# Antibody Fv design against the IS66 accessory protein TnpB

## Starting design

The target is the IS66 family insertion sequence element accessory protein TnpB from Alphaproteobacteria. The binder is an antibody Fv, a VH paired with a VL, and residues are numbered sequentially along each chain. Structures and outcomes alike are computed, not measured: a structure prediction model scored each interface, and those scores decided how the variants ranked.

Target sequence: MLMPSQGVRILVATRPVDFRKGHDGLASMVQSALAQDPFTGTVFVFRAKRADRMKILFWDGSGLVMTYKRLEKNSFIWPAIRDGVITLNSPQFEALFAGLDWRRVRSLEPRRPAAAE

Starting design: VH: QVQLQETGGGLVQPGASMKLSCKASGFTFTFYTLYWVRQRPGQGLEWVAWIDLIDGDTDYNDKVKGRATITRDTSSNTAYLQMSSLTSEDTAVYYCARMNYALDYWGQGTTVTVSS VL: DIVLTQTPLTLPVSPGQRATISCRASQSLLYLNINLLQWYQQKPGQPPKLLVYWASKLASGVPARFSGSGSGTDFTLTIHPVEPEDFATYFCQQDYSLSDTFGGGTKLEIK

Here is the predicted structure of the unmutated complex.
Amino acid sequence: MLMPSQGVRILVATRPVDFRKGHDGLASMVQSALAQDPFTGTVFVFRAKRADRMKILFWDGSGLVMTYKRLEKNSFIWPAIRDGVITLNSPQFEALFAGLDWRRVRSLEPRRPAAAE
Amino acid sequence: QVQLQETGGGLVQPGASMKLSCKASGFTFTFYTLYWVRQRPGQGLEWVAWIDLIDGDTDYNDKVKGRATITRDTSSNTAYLQMSSLTSEDTAVYYCARMNYALDYWGQGTTVTVSS
Amino acid sequence: DIVLTQTPLTLPVSPGQRATISCRASQSLLYLNINLLQWYQQKPGQPPKLLVYWASKLASGVPARFSGSGSGTDFTLTIHPVEPEDFATYFCQQDYSLSDTFGGGTKLEIK
Repeated sequence: MLMPSQGVRILVATRPVDFRKGHDGLASMVQSALAQDPFTGTVFVFRAKRADRMKILFWDGSGLVMTYKRLEKNSFIWPAIRDGVITLNSPQFEALFAGLDWRRVRSLEPRRPAAAE
Repeated sequence: QVQLQETGGGLVQPGASMKLSCKASGFTFTFYTLYWVRQRPGQGLEWVAWIDLIDGDTDYNDKVKGRATITRDTSSNTAYLQMSSLTSEDTAVYYCARMNYALDYWGQGTTVTVSS
Repeated sequence: DIVLTQTPLTLPVSPGQRATISCRASQSLLYLNINLLQWYQQKPGQPPKLLVYWASKLASGVPARFSGSGSGTDFTLTIHPVEPEDFATYFCQQDYSLSDTFGGGTKLEIK
């Protein structure tokens, strides 16, 4: 189970992507199509046209990791299709990943410590 | 080094079946989609089928749909193309190729000849 | 199916000159700001070799004398200057749809 640490963004691409693209092809799409940096540790979540499958891409500091999941019976509850990405917090991502309705999940936001300037 | 090697071509009779193999090395097999592309003598390139090696999803050119099956064996890093009811229209060099951002690596091809 | 029409079918050029090959698609190939159009080179008895992907990006190891351009439905491969090893057949290809198609090819010949 992918569990991002504090401060790691989880971005869901809202338009379906072509899952035929290979490992480096998906990373290049993050850069060219989403205008995001695939090598920052940000977690990118992709859907195909078929809503029952998910690919997850992130840089772990030593390599580009790709994780795949397909639901046995149901489809994931994806955000509405639009341009760009949406941000999920960790509980929302866990719900999405489990095939549950992430839109009904509220996280308790930890208070950020007073930051040094 | 990325390598793809096709085997299984040869002379076959009309109406028979064939099974081609594509053995891959030098890359993580399941991270890509694998293609079969054919080229008839003196003609251009024609997509035959692809298989997403991670999820097993497939699609086929309409000209072979119903008589072609593409499969994979992830333990041996090998993809297969099986076709039945062969005709002279199926005479071609058959290539396997890896899809990344494009078809970036191709095998040397294996020739199938369907004699009448 | 998306039809790719290449022109010309045969292009005679002399080494050192410019070669320009056209590929026209029956519908736009633009997806998420990426034109899903590739160019391949094929020499007799050899498999195709990727030259250009996404209309304009050079594949690794491809000399800078090759360039791709175009958007939507109209795409061009340019070779300048043409070298003796460039005499080959060139194919465009689209993977915009799940049913990939190739252009009919353009044979670059010594003039």

The target offered a strongly basic surface: the loop from Arg15 to Gly22, the start of a helix at His23 to Gly25, a helix face around Ser28, Met29, Ser32 and Ala33, and strands carrying Arg53, Lys55, Met66 and Tyr68. In the starting model, VH covered the Arg20 to Gly25 stretch and the strands. Its Asp55 and Asp57 formed salt bridges with target arginines, and Asn100 hydrogen-bonded with the target backbone. VL held Arg20 and Lys21 with Asp100 and Asp95, while Tyr31, Leu32, Ile34 and Trp54 lay against the helix face and Arg15.

## 1. VL L98E

VL Leu98, in CDR-L3, rested against the target's Arg20. The edit L98E put an acid there. By the score the variant was level with the parent, so the starting design remained the parent. Glu98 made a hydrogen bond to Arg20 through its own backbone, and its side chain formed no salt bridge. That may be why the added charge brought no predicted gain.

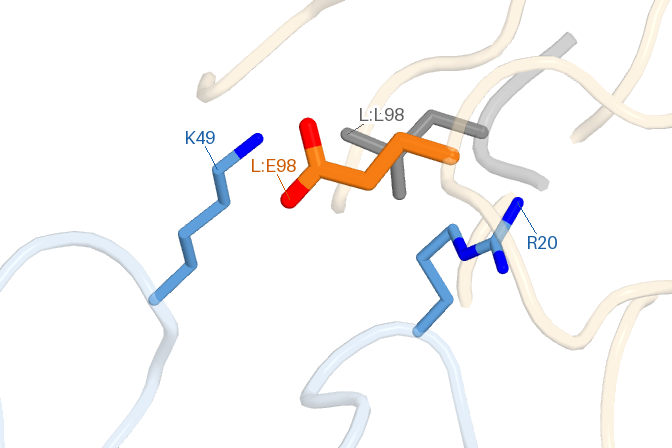
VL L98E with target residues Arg20 and Lys49; the old side chain is gray, the new one orange and the target's residues blue. Dashes in these pictures mark polar contacts in a single prediction; the text counts only contacts that most of the models share.

## 2. VL K57R

VL Lys57, in CDR-L2, sat at the rim with only slight contact to the target's Ser32. K57R kept the positive charge on a larger side chain. The edit is predicted to be harmless but no help, and the parent was unchanged. Arg57 did hydrogen-bond to Ser32, though one polar contact at the rim probably adds little.

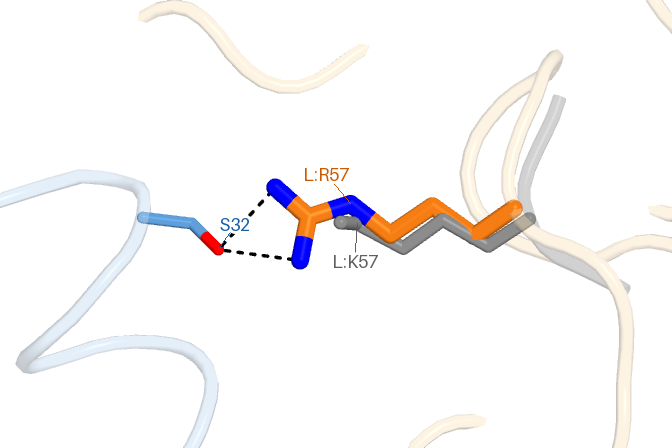
VL K57R beside the target's Ser32.

## 3. VL I34T

VL Ile34, in CDR-L1, lay against Met29, Ser32 and Ala33 on the target's helix face. I34T replaced it with a smaller, more polar side chain. The variant underperformed the parent in silico and was not kept. Thr34 only grazed Ala33. VL Tyr31 gained contacts with Pro16 and Val17, but these evidently did not compensate, and the likely cause is lost hydrophobic contact.

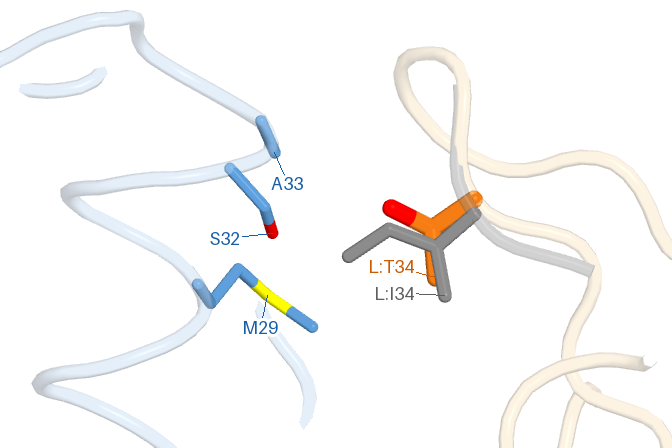
VL I34T with target residues Met29, Ser32 and Ala33.

## 4. VH Y101S

VH Tyr101, in CDR-H3, hydrogen-bonded to the target's Lys21 through its backbone, and its ring lay against Gly25. Y101S removed the ring. Computed binding went up by a large margin, so this variant became the parent and Ser101 was carried forward. The backbone hydrogen bond survived, and neighboring VH Met99 now also touched Lys21. A plausible reading is that the bulky ring had been a poor fit in this tight spot.

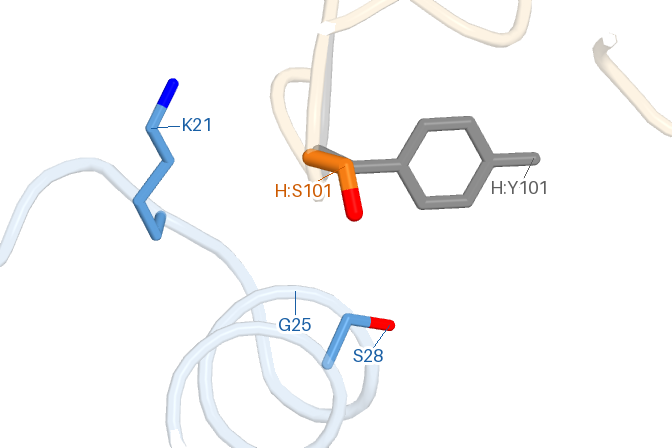
VH Y101S with target residues Lys21, Gly25 and Ser28.

## 5. VH N100Y

VH Asn100, in CDR-H3, paired backbone to backbone with the target's Gly22, while its side chain hydrogen-bonded to the backbone of Asp24 and Gly25. N100Y put a large aromatic ring in its place. The edit is predicted to be strongly harmful, and the parent stood. Tyr100 reached Ser28 and touched Asp24 and Gly25, but all the backbone hydrogen bonds were gone, which probably outweighed the new contacts.

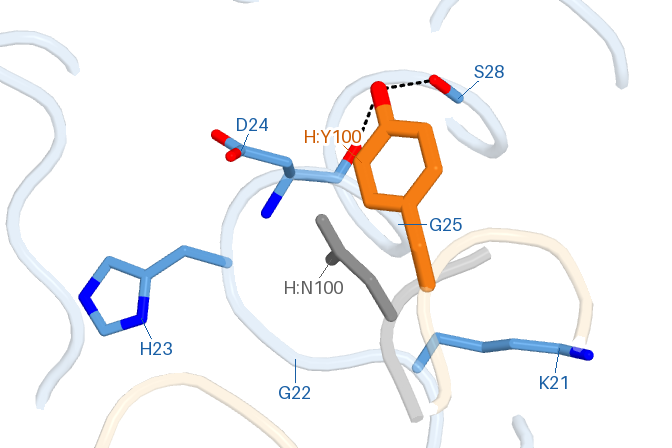
VH N100Y with target residues Lys21, Gly22, His23, Asp24, Gly25 and Ser28.

## 6. VH T33L

VH Thr33, in CDR-H1, touched the target's Arg20 and, in the current parent, hydrogen-bonded to its backbone. T33L swapped the small polar side chain for a larger, greasy one. The variant was far inferior by the score and was dropped. The model could not place Leu33 with confidence, so there are no new contacts to interpret. Leucine cannot make the side-chain hydrogen bond, and its extra bulk may also have been unwelcome.

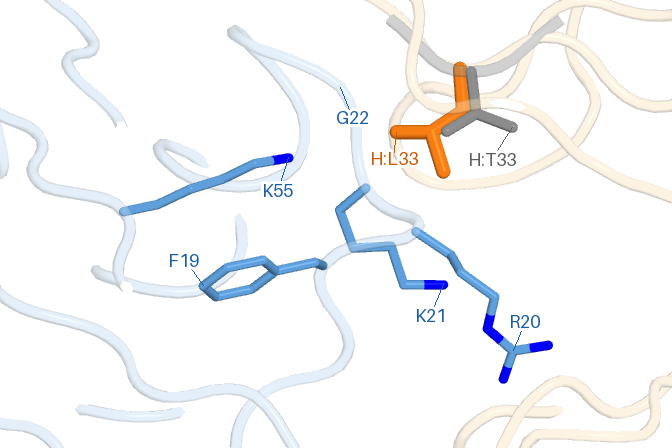
VH T33L with target residues Phe19, Arg20, Lys21, Gly22 and Lys55.

## 7. VH S101L

VH Ser101, the residue carried forward in CDR-H3, met the target only through its backbone hydrogen bond to Lys21. S101L restored bulk there, this time without a ring. The edit is predicted to diminish binding severely, and Ser101 stayed. Leu101 lay against Gly25, but the hydrogen bond to Lys21 was lost, as were VH contacts with Gly22 and Met66. The larger side chain probably disturbed the loop's fit.

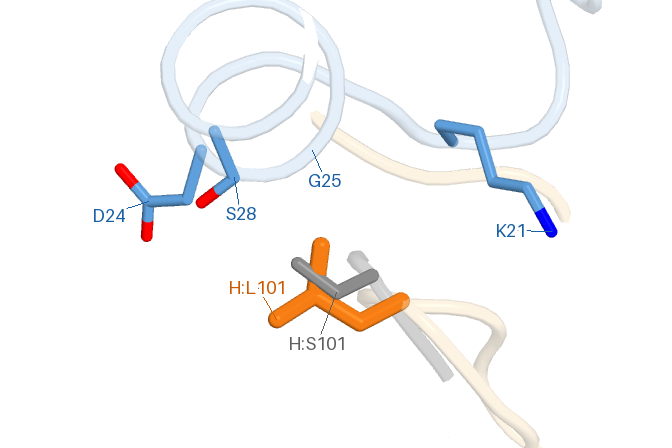
VH S101L with target residues Lys21, Asp24, Gly25 and Ser28.

## 8. VH D55I

VH Asp55, in CDR-H2, formed a salt bridge with the target's Arg53 and a hydrogen bond with Tyr68. D55I exchanged the acid for a hydrophobic side chain. Computed binding went down, and the parent was kept. Ile55 still touched Tyr68, and nearby VH Asp52 picked up a salt bridge with Lys55, yet the score fell. Losing a charge that faced an arginine is the simplest explanation.

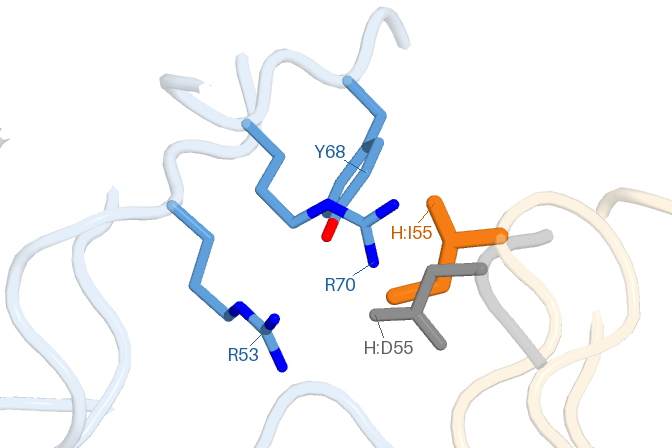
VH D55I with target residues Arg53, Tyr68 and Arg70.

## 9. VL Y31R

VL Tyr31, in CDR-L1, used its side chain to hydrogen-bond to the backbone of the target's Pro16. Y31R introduced a long, positively charged side chain. The variant was inferior to the parent by the score and was set aside. Arg31 kept no steady contact with the target. Besides the lost hydrogen bond, a positive charge is likely to be a poor match for a surface this basic, with Arg15 close by.

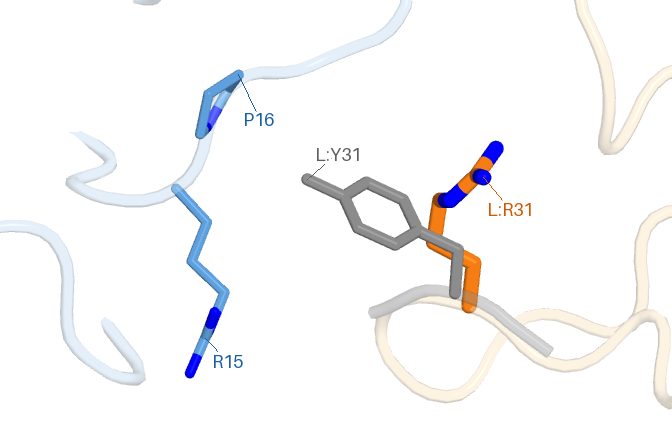
VL Y31R with target residues Arg15 and Pro16.

## 10. VH S101H

VH Ser101 came up again, still held by its backbone hydrogen bond to the target's Lys21. S101H added a polar, aromatic ring. This edit, too, is predicted to be harmful, so serine remained. His101 kept the hydrogen bond and added contacts with Asp24, Gly25 and Ser28, so the listed contacts do not explain the drop. Side-chain size, shared with the tyrosine and leucine versions, is the likeliest culprit.

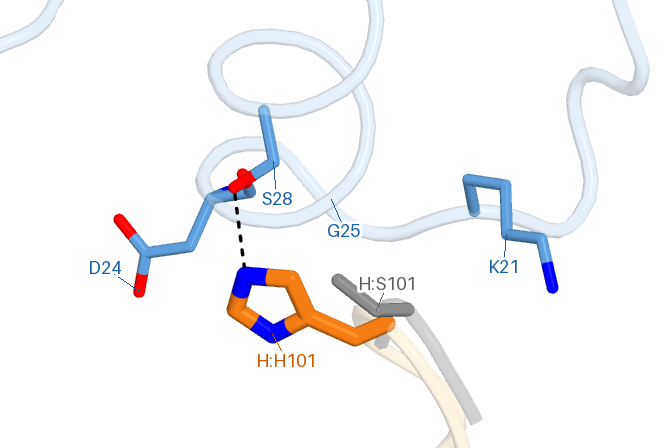
VH S101H with target residues Lys21, Asp24, Gly25 and Ser28.

## 11. VH I54P

VH Ile54, in CDR-H2, rested against the target's Tyr68. I54P brought in a smaller, rigid residue. In silico the variant underperformed, and the parent held. Pro54 made only marginal contact with Lys55 and Tyr68. VH Asp52 gained a salt bridge with Lys55, but that did not rescue the score. Reduced hydrophobic contact with Tyr68 probably contributed.

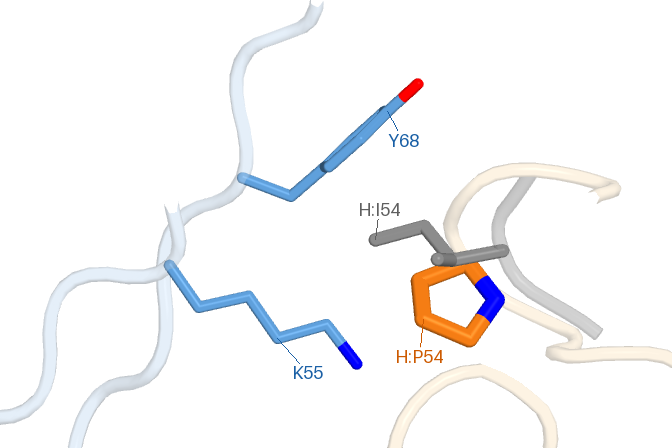
VH I54P with target residues Lys55 and Tyr68.

## 12. VH D52F

VH Asp52, in CDR-H2, had only slight contact with the target's Phe19 and Lys55. D52F replaced its charge with a large aromatic ring. Predicted binding was diminished, and Asp52 was retained. Phe52 lay against Phe19, Lys55 and Tyr68, and VH Asp55 gained a salt bridge with Arg70. More contact did not mean a better score here, perhaps because an acid near Lys55 is worth more than a ring.

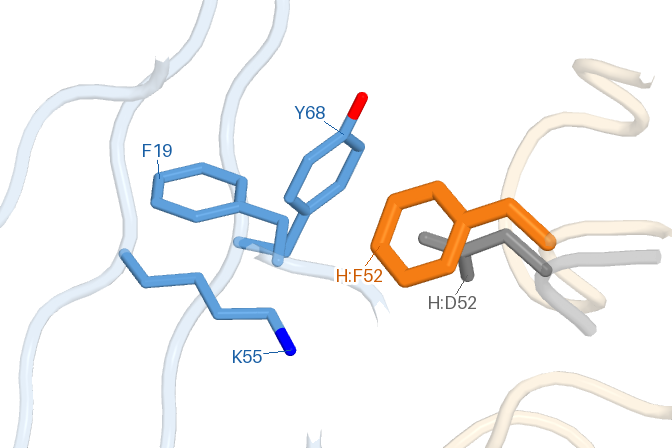
VH D52F with target residues Phe19, Lys55 and Tyr68.

## 13. VL L36F

VL Leu36, in CDR-L1, scarcely met the target's Lys21. L36F enlarged the side chain while keeping it hydrophobic. The score hardly moved, and the parent was unchanged. Phe36 did settle against Lys21, but trading one hydrophobic residue for another beside a lysine seems to matter little.

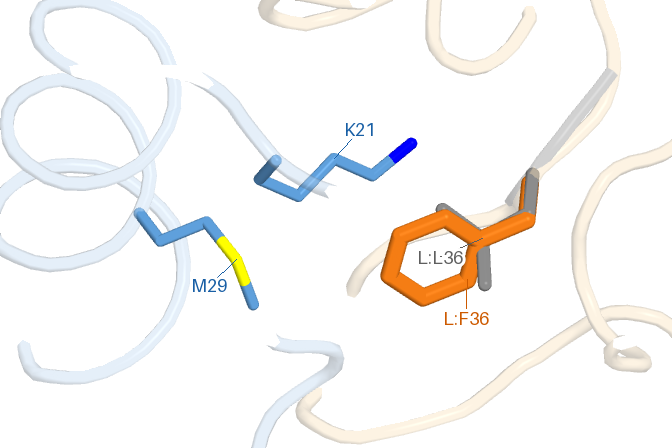
VL L36F with target residues Lys21 and Met29.

## 14. VL D100G

VL Asp100, in CDR-L3, formed a salt bridge with the target's Arg20. D100G removed the side chain altogether. The parent outperformed this variant by a wide margin in silico. Gly100 had no confidently modelled position, so its surroundings cannot be read in detail. The loss of a negative charge facing Arg20 is the probable reason.

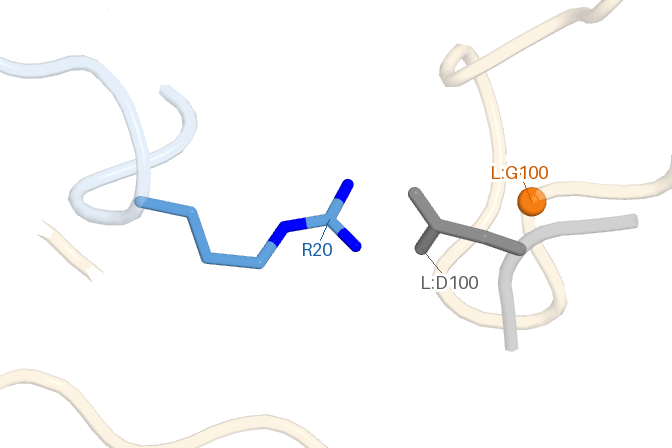
VL D100G with the target's Arg20.

## 15. VH N100L

VH Asn100 still held its hydrogen bonds to the target backbone at Gly22, Asp24 and Gly25. N100L offered a hydrophobic side chain of moderate size. The edit is predicted to be severely harmful, and Asn100 stayed. Leu100 touched only Asp24, and VH Phe31 lost its backbone pairing with His23. As with tyrosine, the missing hydrogen bonds are the likely cause; a new salt bridge between VH Asp52 and Lys55 did not make up for them.

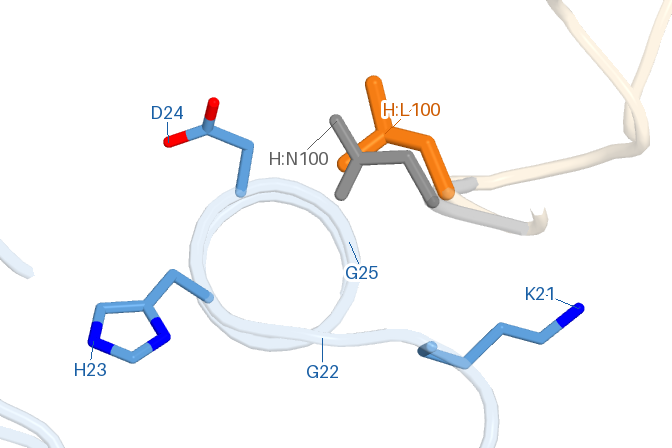
VH N100L with target residues Lys21, Gly22, His23, Asp24 and Gly25.

## 16. VH F31Y

VH Phe31, in CDR-H1, paired backbone to backbone with the target's His23 and lay against His23 and Met66. F31Y kept the ring and added a hydroxyl. The variant was superior to the parent by the score and replaced it, so Tyr31 joined Ser101 in the design. Tyr31 kept every contact of the old residue, and VH Asp52 gained a salt bridge with Lys55. That bridge may have helped, but it also appeared in variants that scored worse, so the cause remains uncertain.

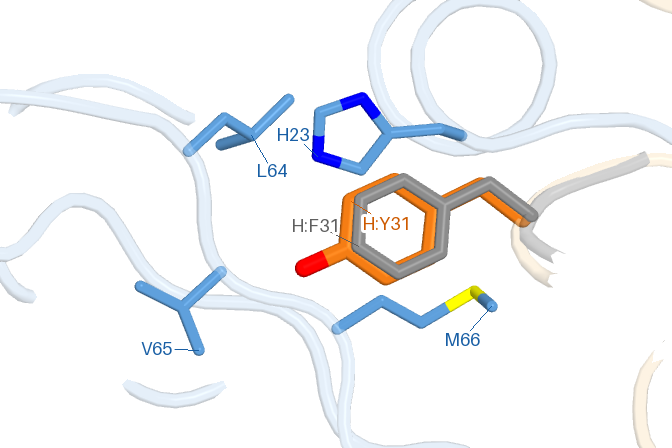
VH F31Y with target residues His23, Leu64, Val65 and Met66.

## 17. VH N100R

VH Asn100, unchanged in the new parent, kept its hydrogen bonds to the backbone of Gly22, Asp24 and Gly25. N100R added a long, positively charged side chain. Computed binding went down, and the edit was rejected. Arg100 formed a salt bridge with the target's Asp24, but the backbone hydrogen bonds disappeared, and VH Asp55 lost its hydrogen bond to Tyr68. The new charge pair apparently could not repay those losses.

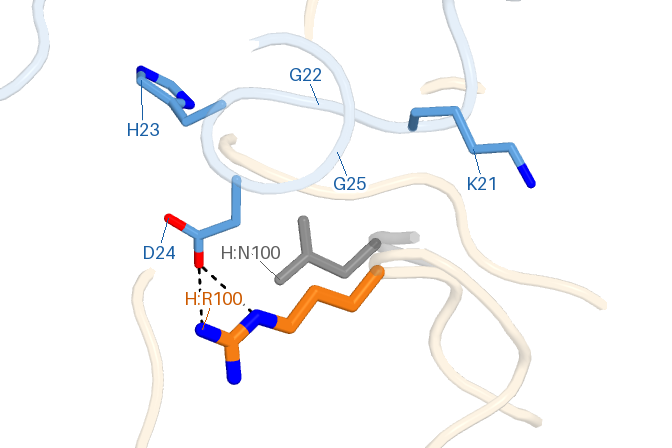
VH N100R with target residues Lys21, Gly22, His23, Asp24 and Gly25.

## Final design

The best design carries two edits, Y101S and F31Y, both in VH. It is predicted to be far superior to the starting design.

Final design: VH: QVQLQETGGGLVQPGASMKLSCKASGFTFTYYTLYWVRQRPGQGLEWVAWIDLIDGDTDYNDKVKGRATITRDTSSNTAYLQMSSLTSEDTAVYYCARMNSALDYWGQGTTVTVSS VL: DIVLTQTPLTLPVSPGQRATISCRASQSLLYLNINLLQWYQQKPGQPPKLLVYWASKLASGVPARFSGSGSGTDFTLTIHPVEPEDFATYFCQQDYSLSDTFGGGTKLEIK

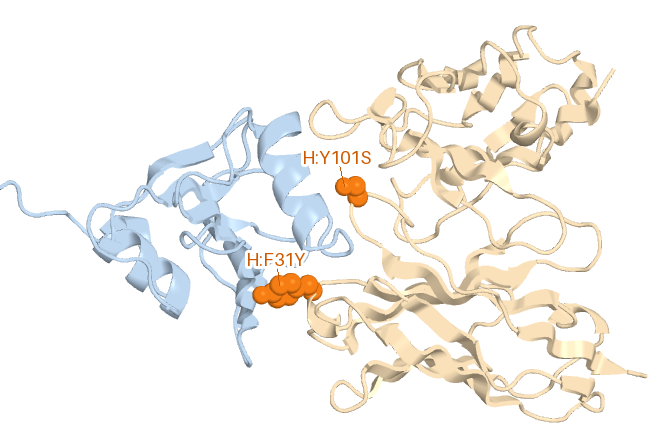
The whole final complex, with the target in pale blue, the binder in pale orange and the side chains that differ from the start as orange spheres.

## What this target wants from a binder

The predictions favor acids facing the target's basic patch. VL Asp100 opposite Arg20 and VH Asp55 opposite Arg53 both scored worse when their charge was removed. VH Asp52, near Lys55, scored worse as phenylalanine. An acid is not useful everywhere, though: glutamate at VL 98 made no difference.

CDR-H3 needs precision more than bulk. VH 100 favors asparagine, whose hydrogen bonds to the target backbone were not replaced by tyrosine, leucine or arginine. VH 101 favors serine over tyrosine, leucine and histidine, so large side chains are best avoided there. VH 33 favors a small, polar threonine over leucine.

Hydrophobic contact helps in specific places: isoleucine at VL 34 against the helix face, and at VH 54 against Tyr68. VH 31 suits an aromatic residue, with tyrosine preferred over phenylalanine for reasons the contacts leave open. VL 31 favors tyrosine over arginine, a caution against adding positive charge near Arg15. VL 36 and 57 tolerated the similar residues tried and seem to offer little leverage.

Above all, new contacts were a poor guide by themselves. Several variants gained them and still scored worse, most often when an existing hydrogen bond or salt bridge was lost.